User: The target is protein adenylyltransferase, with this sequence: MITLEDARRVIREHFDELRKLYGVKDIEIFGSYARNEQRTDSDLDLLVEFEQPVGLLTISMLQVHLSELLGVEVDVVPKNSLRKELWDEVSREAVKV

The starting antibody Fv, numbered sequentially along each chain, is: VH: QVQLVQSGAEVKKPGSSVKVSCKASGGTSTISVQSWVRQAPGQGLEWMGWIYEVIGSTNYAQKFQGRVIITADESSNTAYMELNSLKSEDTAVYYCAKLLIDYPDEEEDEEIDEFEIWGQGTMVTVSS VL: DIVLTQTPLSLPVSLGDQASISCRSSQSLQYKYGDADLHWYLQKPGQSPKLLIYKTSERASGVPDRFSGSGSGTDFTLKISRVEAEDLGVYFCSQLQKTLPQTFGAGTKLELK

Reply: All structures and binding changes here are computed predictions, not observations.

User: The first round changes I to M at VH position 31 and L to Y at VH position 99. Would this variant outcompete the starting design?

Reply: Plausibly not; they are predicted to be evenly matched. Neither settles into a reliable pose, so there are no contacts to interpret. The starting sequence remains the working design.

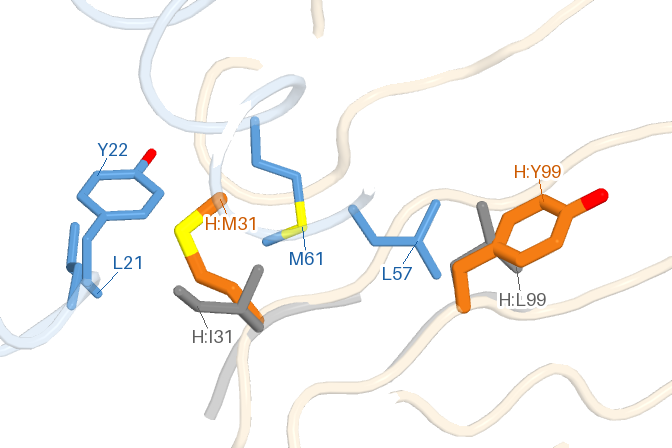
VH I31M and L99Y near target L21, Y22, L57 and M61, with old side chains gray, new ones orange and target residues blue. In every panel, a dashed line is a polar contact in that particular model; the discussion ignores those that don't recur across predictions.

User: How does I to V at VH position 101 rank against the working design?

Reply: Above it in predicted binding, so the edit is kept. A credible pose emerges, with this CDR-H3 valine against target L57. Valine is still hydrophobic but one carbon smaller, which may let the loop sit closer.

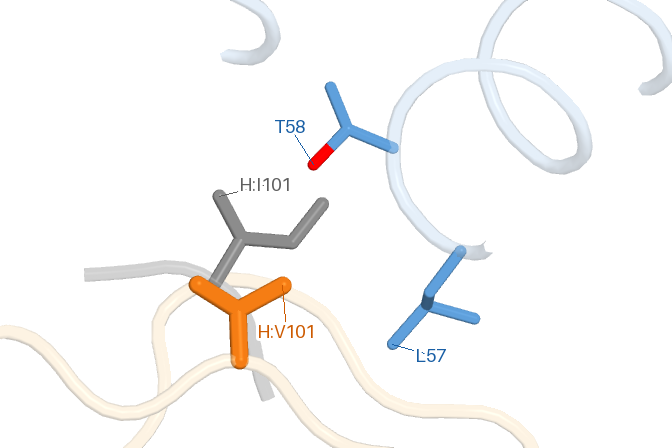
VH I101V with target L57 and T58.

User: With E to W at VH position 114 and Q to D at VL position 30, does the variant bind less well?

Reply: Yes, it is predicted to bind less well, and both edits are dropped. VH E114 hydrogen-bonds to the target backbone from G55 to T58 and to the T58 side chain, while VL Q30 only grazes target R83. The variant has no dependable pose. Tryptophan cannot accept hydrogen bonds as a carboxylate does, a likely cause, though the edits are not tested separately.

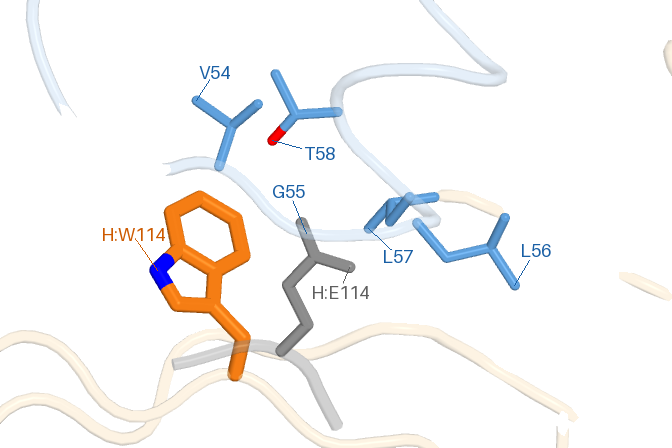
VH E114W laid onto the earlier pose, with target V54 through T58.

User: Do I to S at VH position 112, Y to W at VL position 31 and Y to D at VL position 33 weaken or strengthen the grip?

Reply: Neither; the modelled grip is essentially unchanged, and the working design stays. VH 112 remains marginal. VL 31 trades a hydrogen bond to target D75 for nonpolar contact with L56 and I59. VL 33 loses its hydrogen bond to target D45 and its contact with F30, V77 and L86. VL K98 switches its salt bridge from target D43 to D75. Gains and losses may cancel.

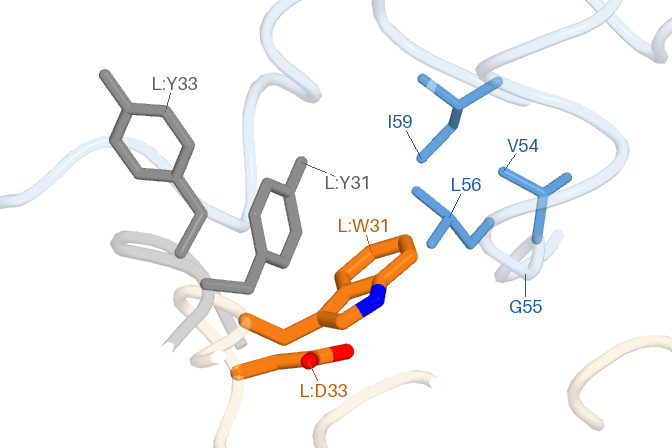
VL Y33D and Y31W, the old binder laid onto the new pose, with target V54, G55, L56 and I59.

User: Is D to Y at VH position 102 tolerated without loss of affinity?

Reply: No, predicted affinity falls, so it is set aside. Neither side chain keeps contact with the target. Elsewhere, VH I31 leaves target T58, while VH I55 meets target V64 and VL Y54 meets target L56. These changes do not clearly explain the loss.

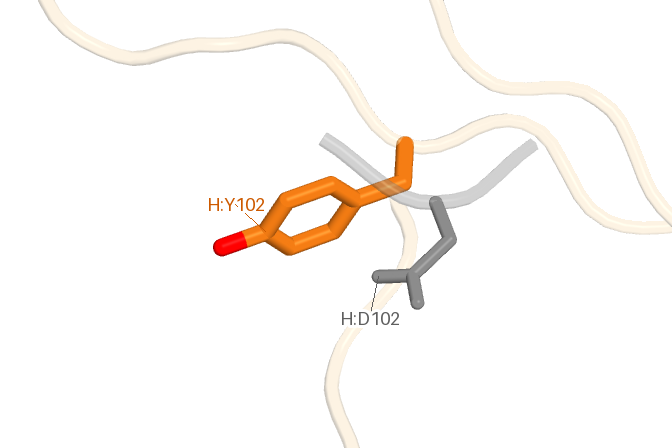
VH D102Y, with no target residue close enough to draw.

User: Would a variant with I to N at VH position 31 and I to D at VH position 112 outcompete the working design?

Reply: Plausibly yes, by the prediction, and both edits carry forward. In CDR-H1, VH I31 rests against target Y22 and T58, whereas asparagine's amide hydrogen-bonds to the target L21 backbone. VH 112 gives up faint contacts with target Q52 to V54. VH W50 moves from target V64 to M61, and VH V101 gains target Y22 and M61. This reseating may help, but neither edit can be credited alone.

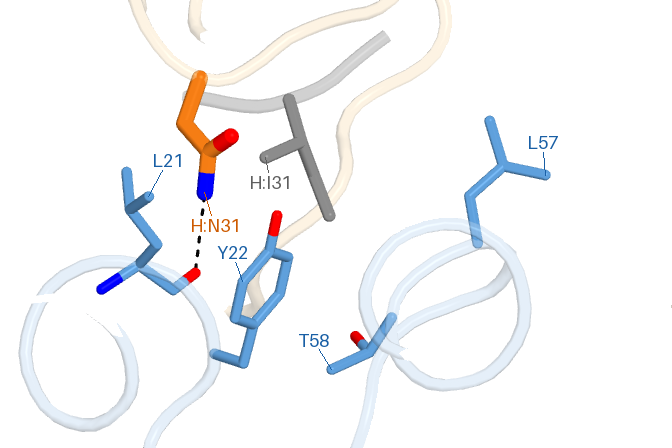
VH I31N with target L21, Y22, L57 and T58.

User: On this background, where does D to Y at VH position 102 rank?

Reply: Above the working design in predicted binding, and it is adopted. Aspartate only brushes target L21 and T58, while tyrosine lies against L21, Y22, G23, V54 and T58, a largely nonpolar surface suited to a ring. VL D37 also gains a hydrogen bond to the target L56 backbone. The same edit lost in round five, so the edits at VH 31 and 112 seem to have brought this surface within reach.

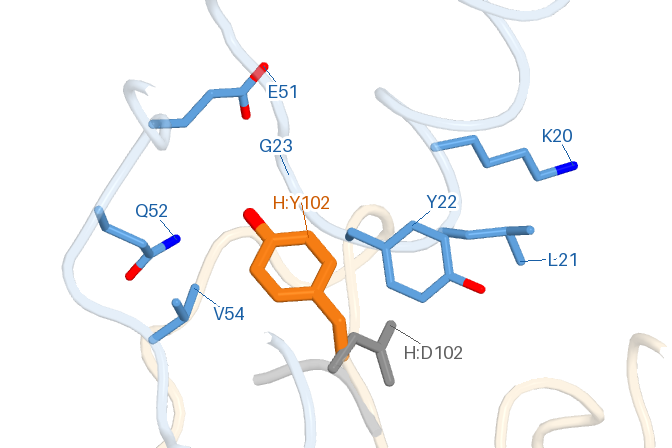
VH D102Y with target K20 through G23, E51, Q52 and V54.

User: Does a variant with L to T at VH position 99 and D to E at VL position 37 bind less well?

Reply: No, it is predicted to bind better and becomes the working design. VH 99 still touches target L57, and VL 37 keeps its hydrogen bond to the target L56 backbone. The gains lie elsewhere: VH V33 meets target L57, and VL K98 contacts target I59 and hydrogen-bonds to the V76 backbone. A smaller residue at one site and a longer one at the other may improve the seating.

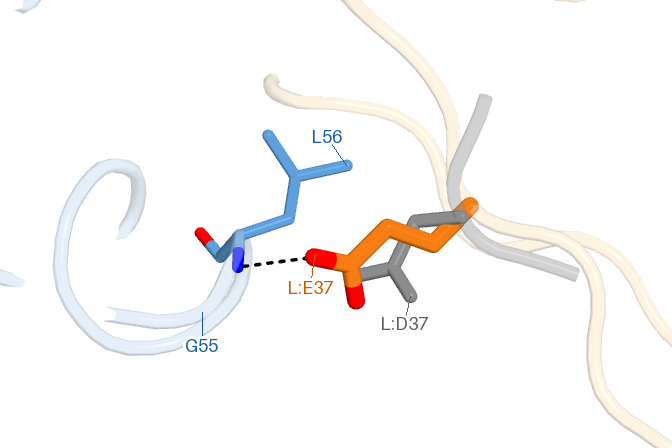
VL D37E with target G55 and L56.

User: What happens to the grip with S to A at VH position 57, Y to N at VH position 103 and L to A at VL position 100?

Reply: It is predicted to stay about the same, so none is kept. Without its hydroxyl, VH 57 loses a hydrogen bond to target E68. VH 103 still bonds to target Q52 through its own backbone, and VL 100 stays off the target. VL Y33 gains contact with target R83, so the lost bond may be minor or offset.

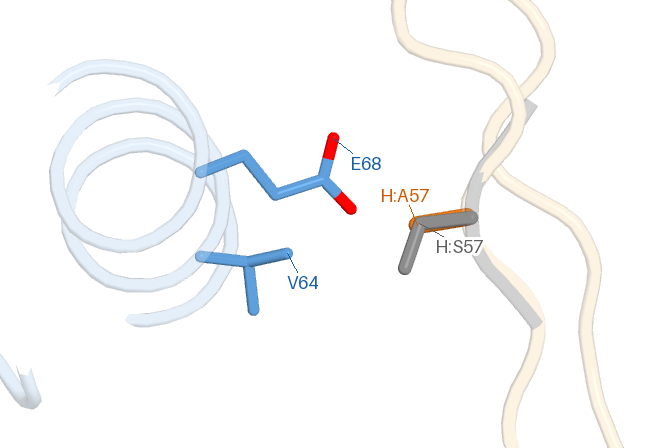
VH S57A with target V64 and E68.

User: Is affinity preserved with L to D at VH position 100?

Reply: Yes, predicted affinity is about unchanged, and the working design keeps leucine. Both residues only skim target L57. The side chain probably points away from the interface, where a charge costs little.

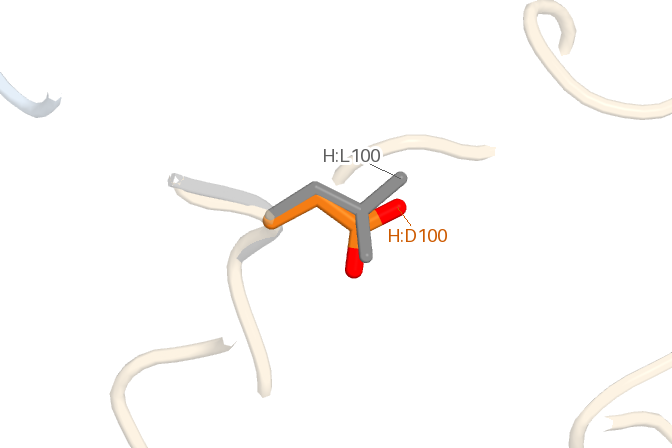
VH L100D, with no target residue near enough to show.

User: Next come T to S at VH position 30, E to P at VH position 53 and Y to E at VL position 31. Would this variant outcompete the working design?

Reply: Yes, it is expected to, and all three edits are kept. Neither VH position holds a contact before or after. VL 31 loses a glancing touch on target R83, which VL Y33 now lies against. That contact also appeared in round nine without a net gain, so the contacts leave this improvement unexplained.

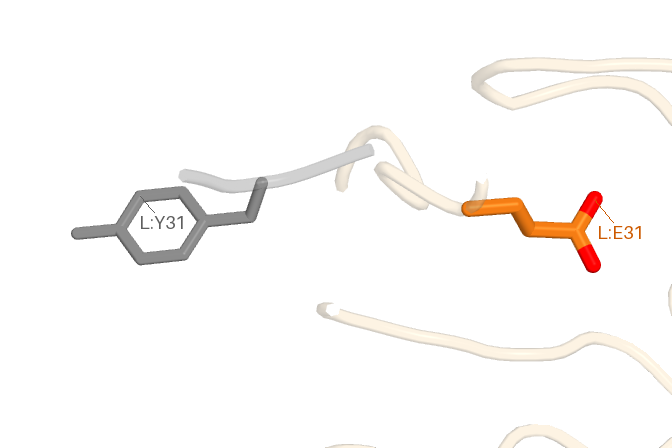
VL Y31E, the old binder laid onto the new pose, with no target residue close enough to draw.

User: How should E to P at VH position 106 with A to L at VL position 60 be ranked?

Reply: Level with the working design in predicted binding, so neither carries forward. These CDR-H3 and CDR-L2 positions have no lasting target contact in either form, which fits the outcome.

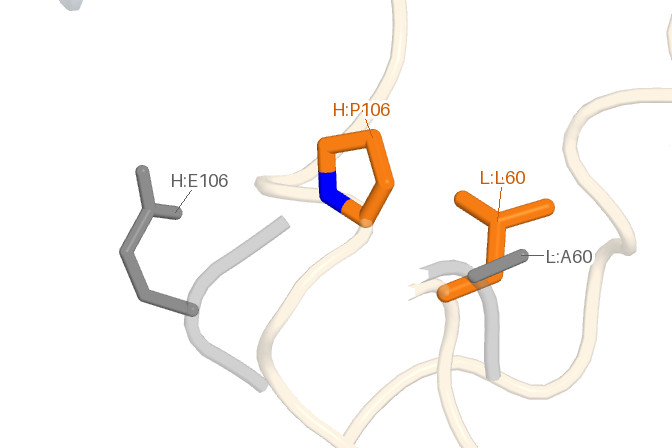
VH E106P and VL A60L, the old binder laid onto the new pose, with no target residue in range.

User: With N to F at VH position 31, I to E at VH position 55 and Y to P at VL position 33, is binding weaker?

Reply: Yes, it is predicted to be far weaker, and the edits are discarded. VH F31 touches target K20 and L21 but cannot make asparagine's hydrogen bond. VH 55, in CDR-H2, leaves target V64 and puts a negative charge near target E68. VL 33 loses target R83. The hydrogen bonds from VH Y52 to target Y22 and VH S57 to target E68 also go. Charge repulsion is a plausible contributor, but the blame cannot be divided.

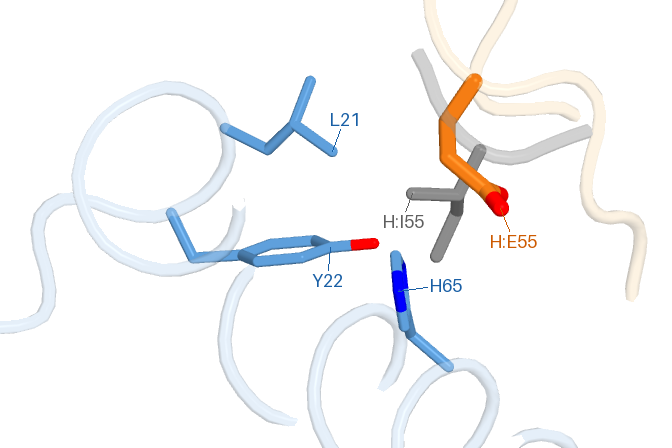
VH I55E, the old binder laid onto the new pose, with target L21, Y22 and H65.

User: Do I to L at VH position 55 and E to D at VH position 106 strengthen or weaken the grip?

Reply: Neither, in the prediction, so the working design stands. Leucine covers target V64 and H65 as isoleucine does, and VH 106 remains out of contact. This stretch of target helix appears to accept either branched hydrophobic side chain.

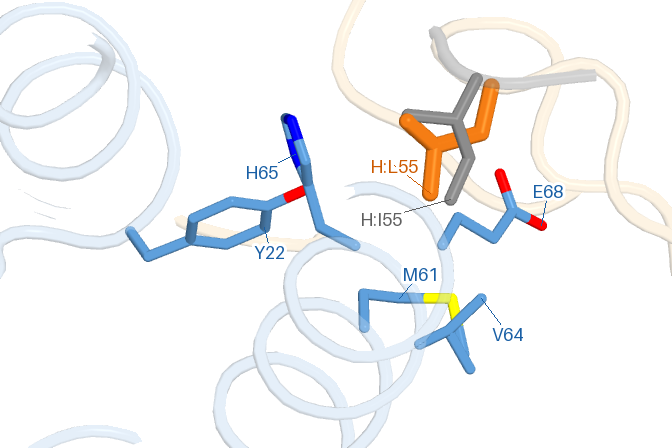
VH I55L with target Y22, M61, V64, H65 and E68.

User: Is V to D at VH position 101 tolerated?

Reply: No, predicted affinity drops steeply, and valine stays. It nestles among target Y22, L57 and M61, with its backbone hydrogen-bonded to T58. With aspartate, no trustworthy pose remains, probably because burying a charge there is costly. Since isoleucine also fared worse on the starting background, the site seems selective for size as well as hydrophobicity.

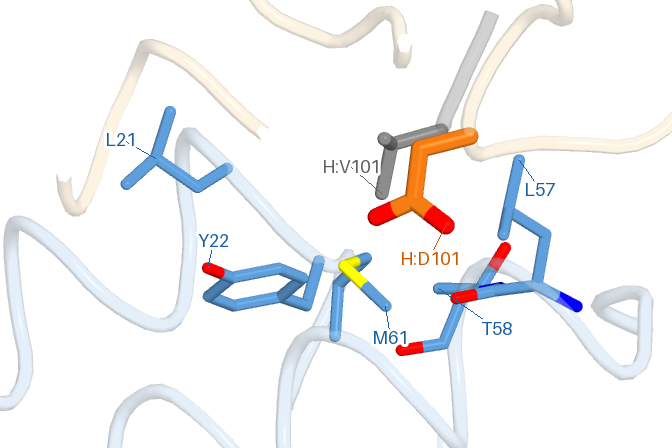
VH V101D laid onto the earlier pose, with target L21, Y22, L57, T58 and M61.

User: Would I to G at VH position 55 with K to Y at VL position 98 outcompete the working design?

Reply: No, it is predicted to lose by a wide margin, and is not kept. Glycine leaves target V64 and H65 uncovered. In CDR-L3, tyrosine keeps lysine's contact with target L56 and I59 but loses the salt bridge to D75 and the hydrogen bond to the V76 backbone. The pose shifts, and VH N31 lets go of target L21. Either edit could be responsible.

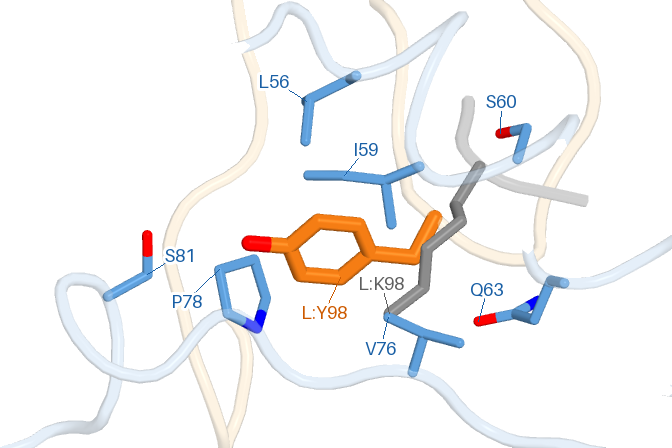
VL K98Y with target L56, I59, S60, Q63, V76, P78 and S81.

User: And where does Y to R at VH position 103 rank?

Reply: Level in predicted binding, so tyrosine remains. The hydrogen bond to target Q52 comes from the binder's backbone and survives, as it did with asparagine. VH D105 adds a bond to target Q52 without evident benefit.

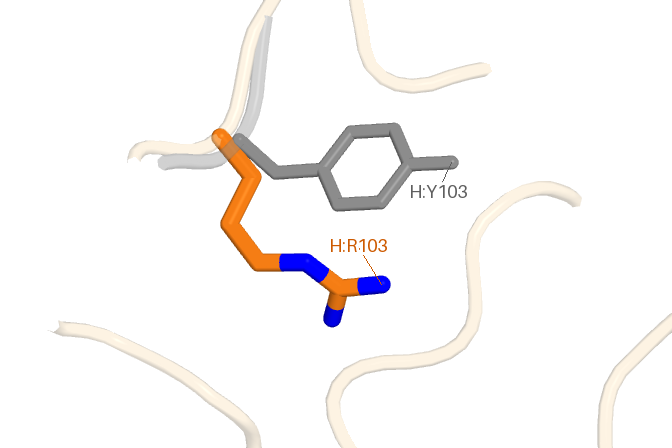
VH Y103R, with no target residue close enough to draw.

User: Which design is best overall, and what does this target want from a binder?

Reply: The design from round eleven, which has a confidently modelled interface and is predicted to bind far better than the start: VH: QVQLVQSGAEVKKPGSSVKVSCKASGGTSSNSVQSWVRQAPGQGLEWMGWIYPVIGSTNYAQKFQGRVIITADESSNTAYMELNSLKSEDTAVYYCAKTLVYYPDEEEDEEDDEFEIWGQGTMVTVSS VL: DIVLTQTPLSLPVSLGDQASISCRSSQSLQEKYGDAELHWYLQKPGQSPKLLIYKTSERASGVPDRFSGSGSGTDFTLKISRVEAEDLGVYFCSQLQKTLPQTFGAGTKLELK

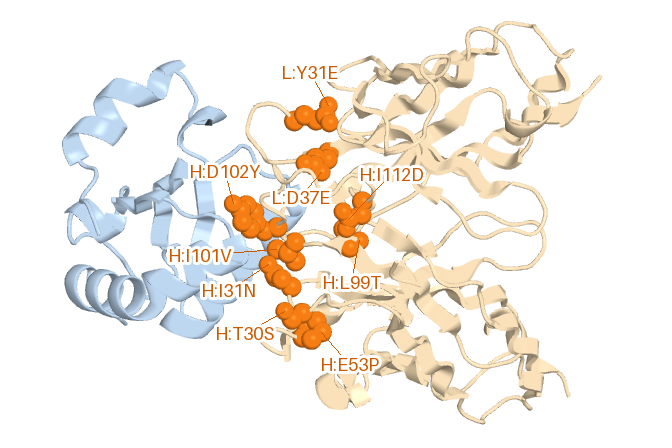
The final complex, with the target pale blue, the binder pale orange and side chains that differ from the start as orange spheres.

The predictions favor a hydrophobic center on target Y22, L57 and M61. It takes a small nonpolar residue at VH 101, supported by VH V33, W50, Y52 and T99. Beside it, they favor an aromatic ring at VH 102, provided the pose brings it to target L21 through G23. Single edits support the choices at VH 101 and 102 most directly.

Grouped edits suggest isoleucine or leucine at VH 55 for target V64 and H65, asparagine at VH 31 for the target L21 backbone, glutamate at VL 37 for the target L56 backbone, and lysine at VL 98 to reach past target I59 to D75. VH 100, 103 and 106 look permissive.

Above all, the predictions disfavor aspartate at VH 101. More tentatively, they argue against an acid or glycine at VH 55, and against aromatic rings that displace the polar contacts of VH N31 and VL K98.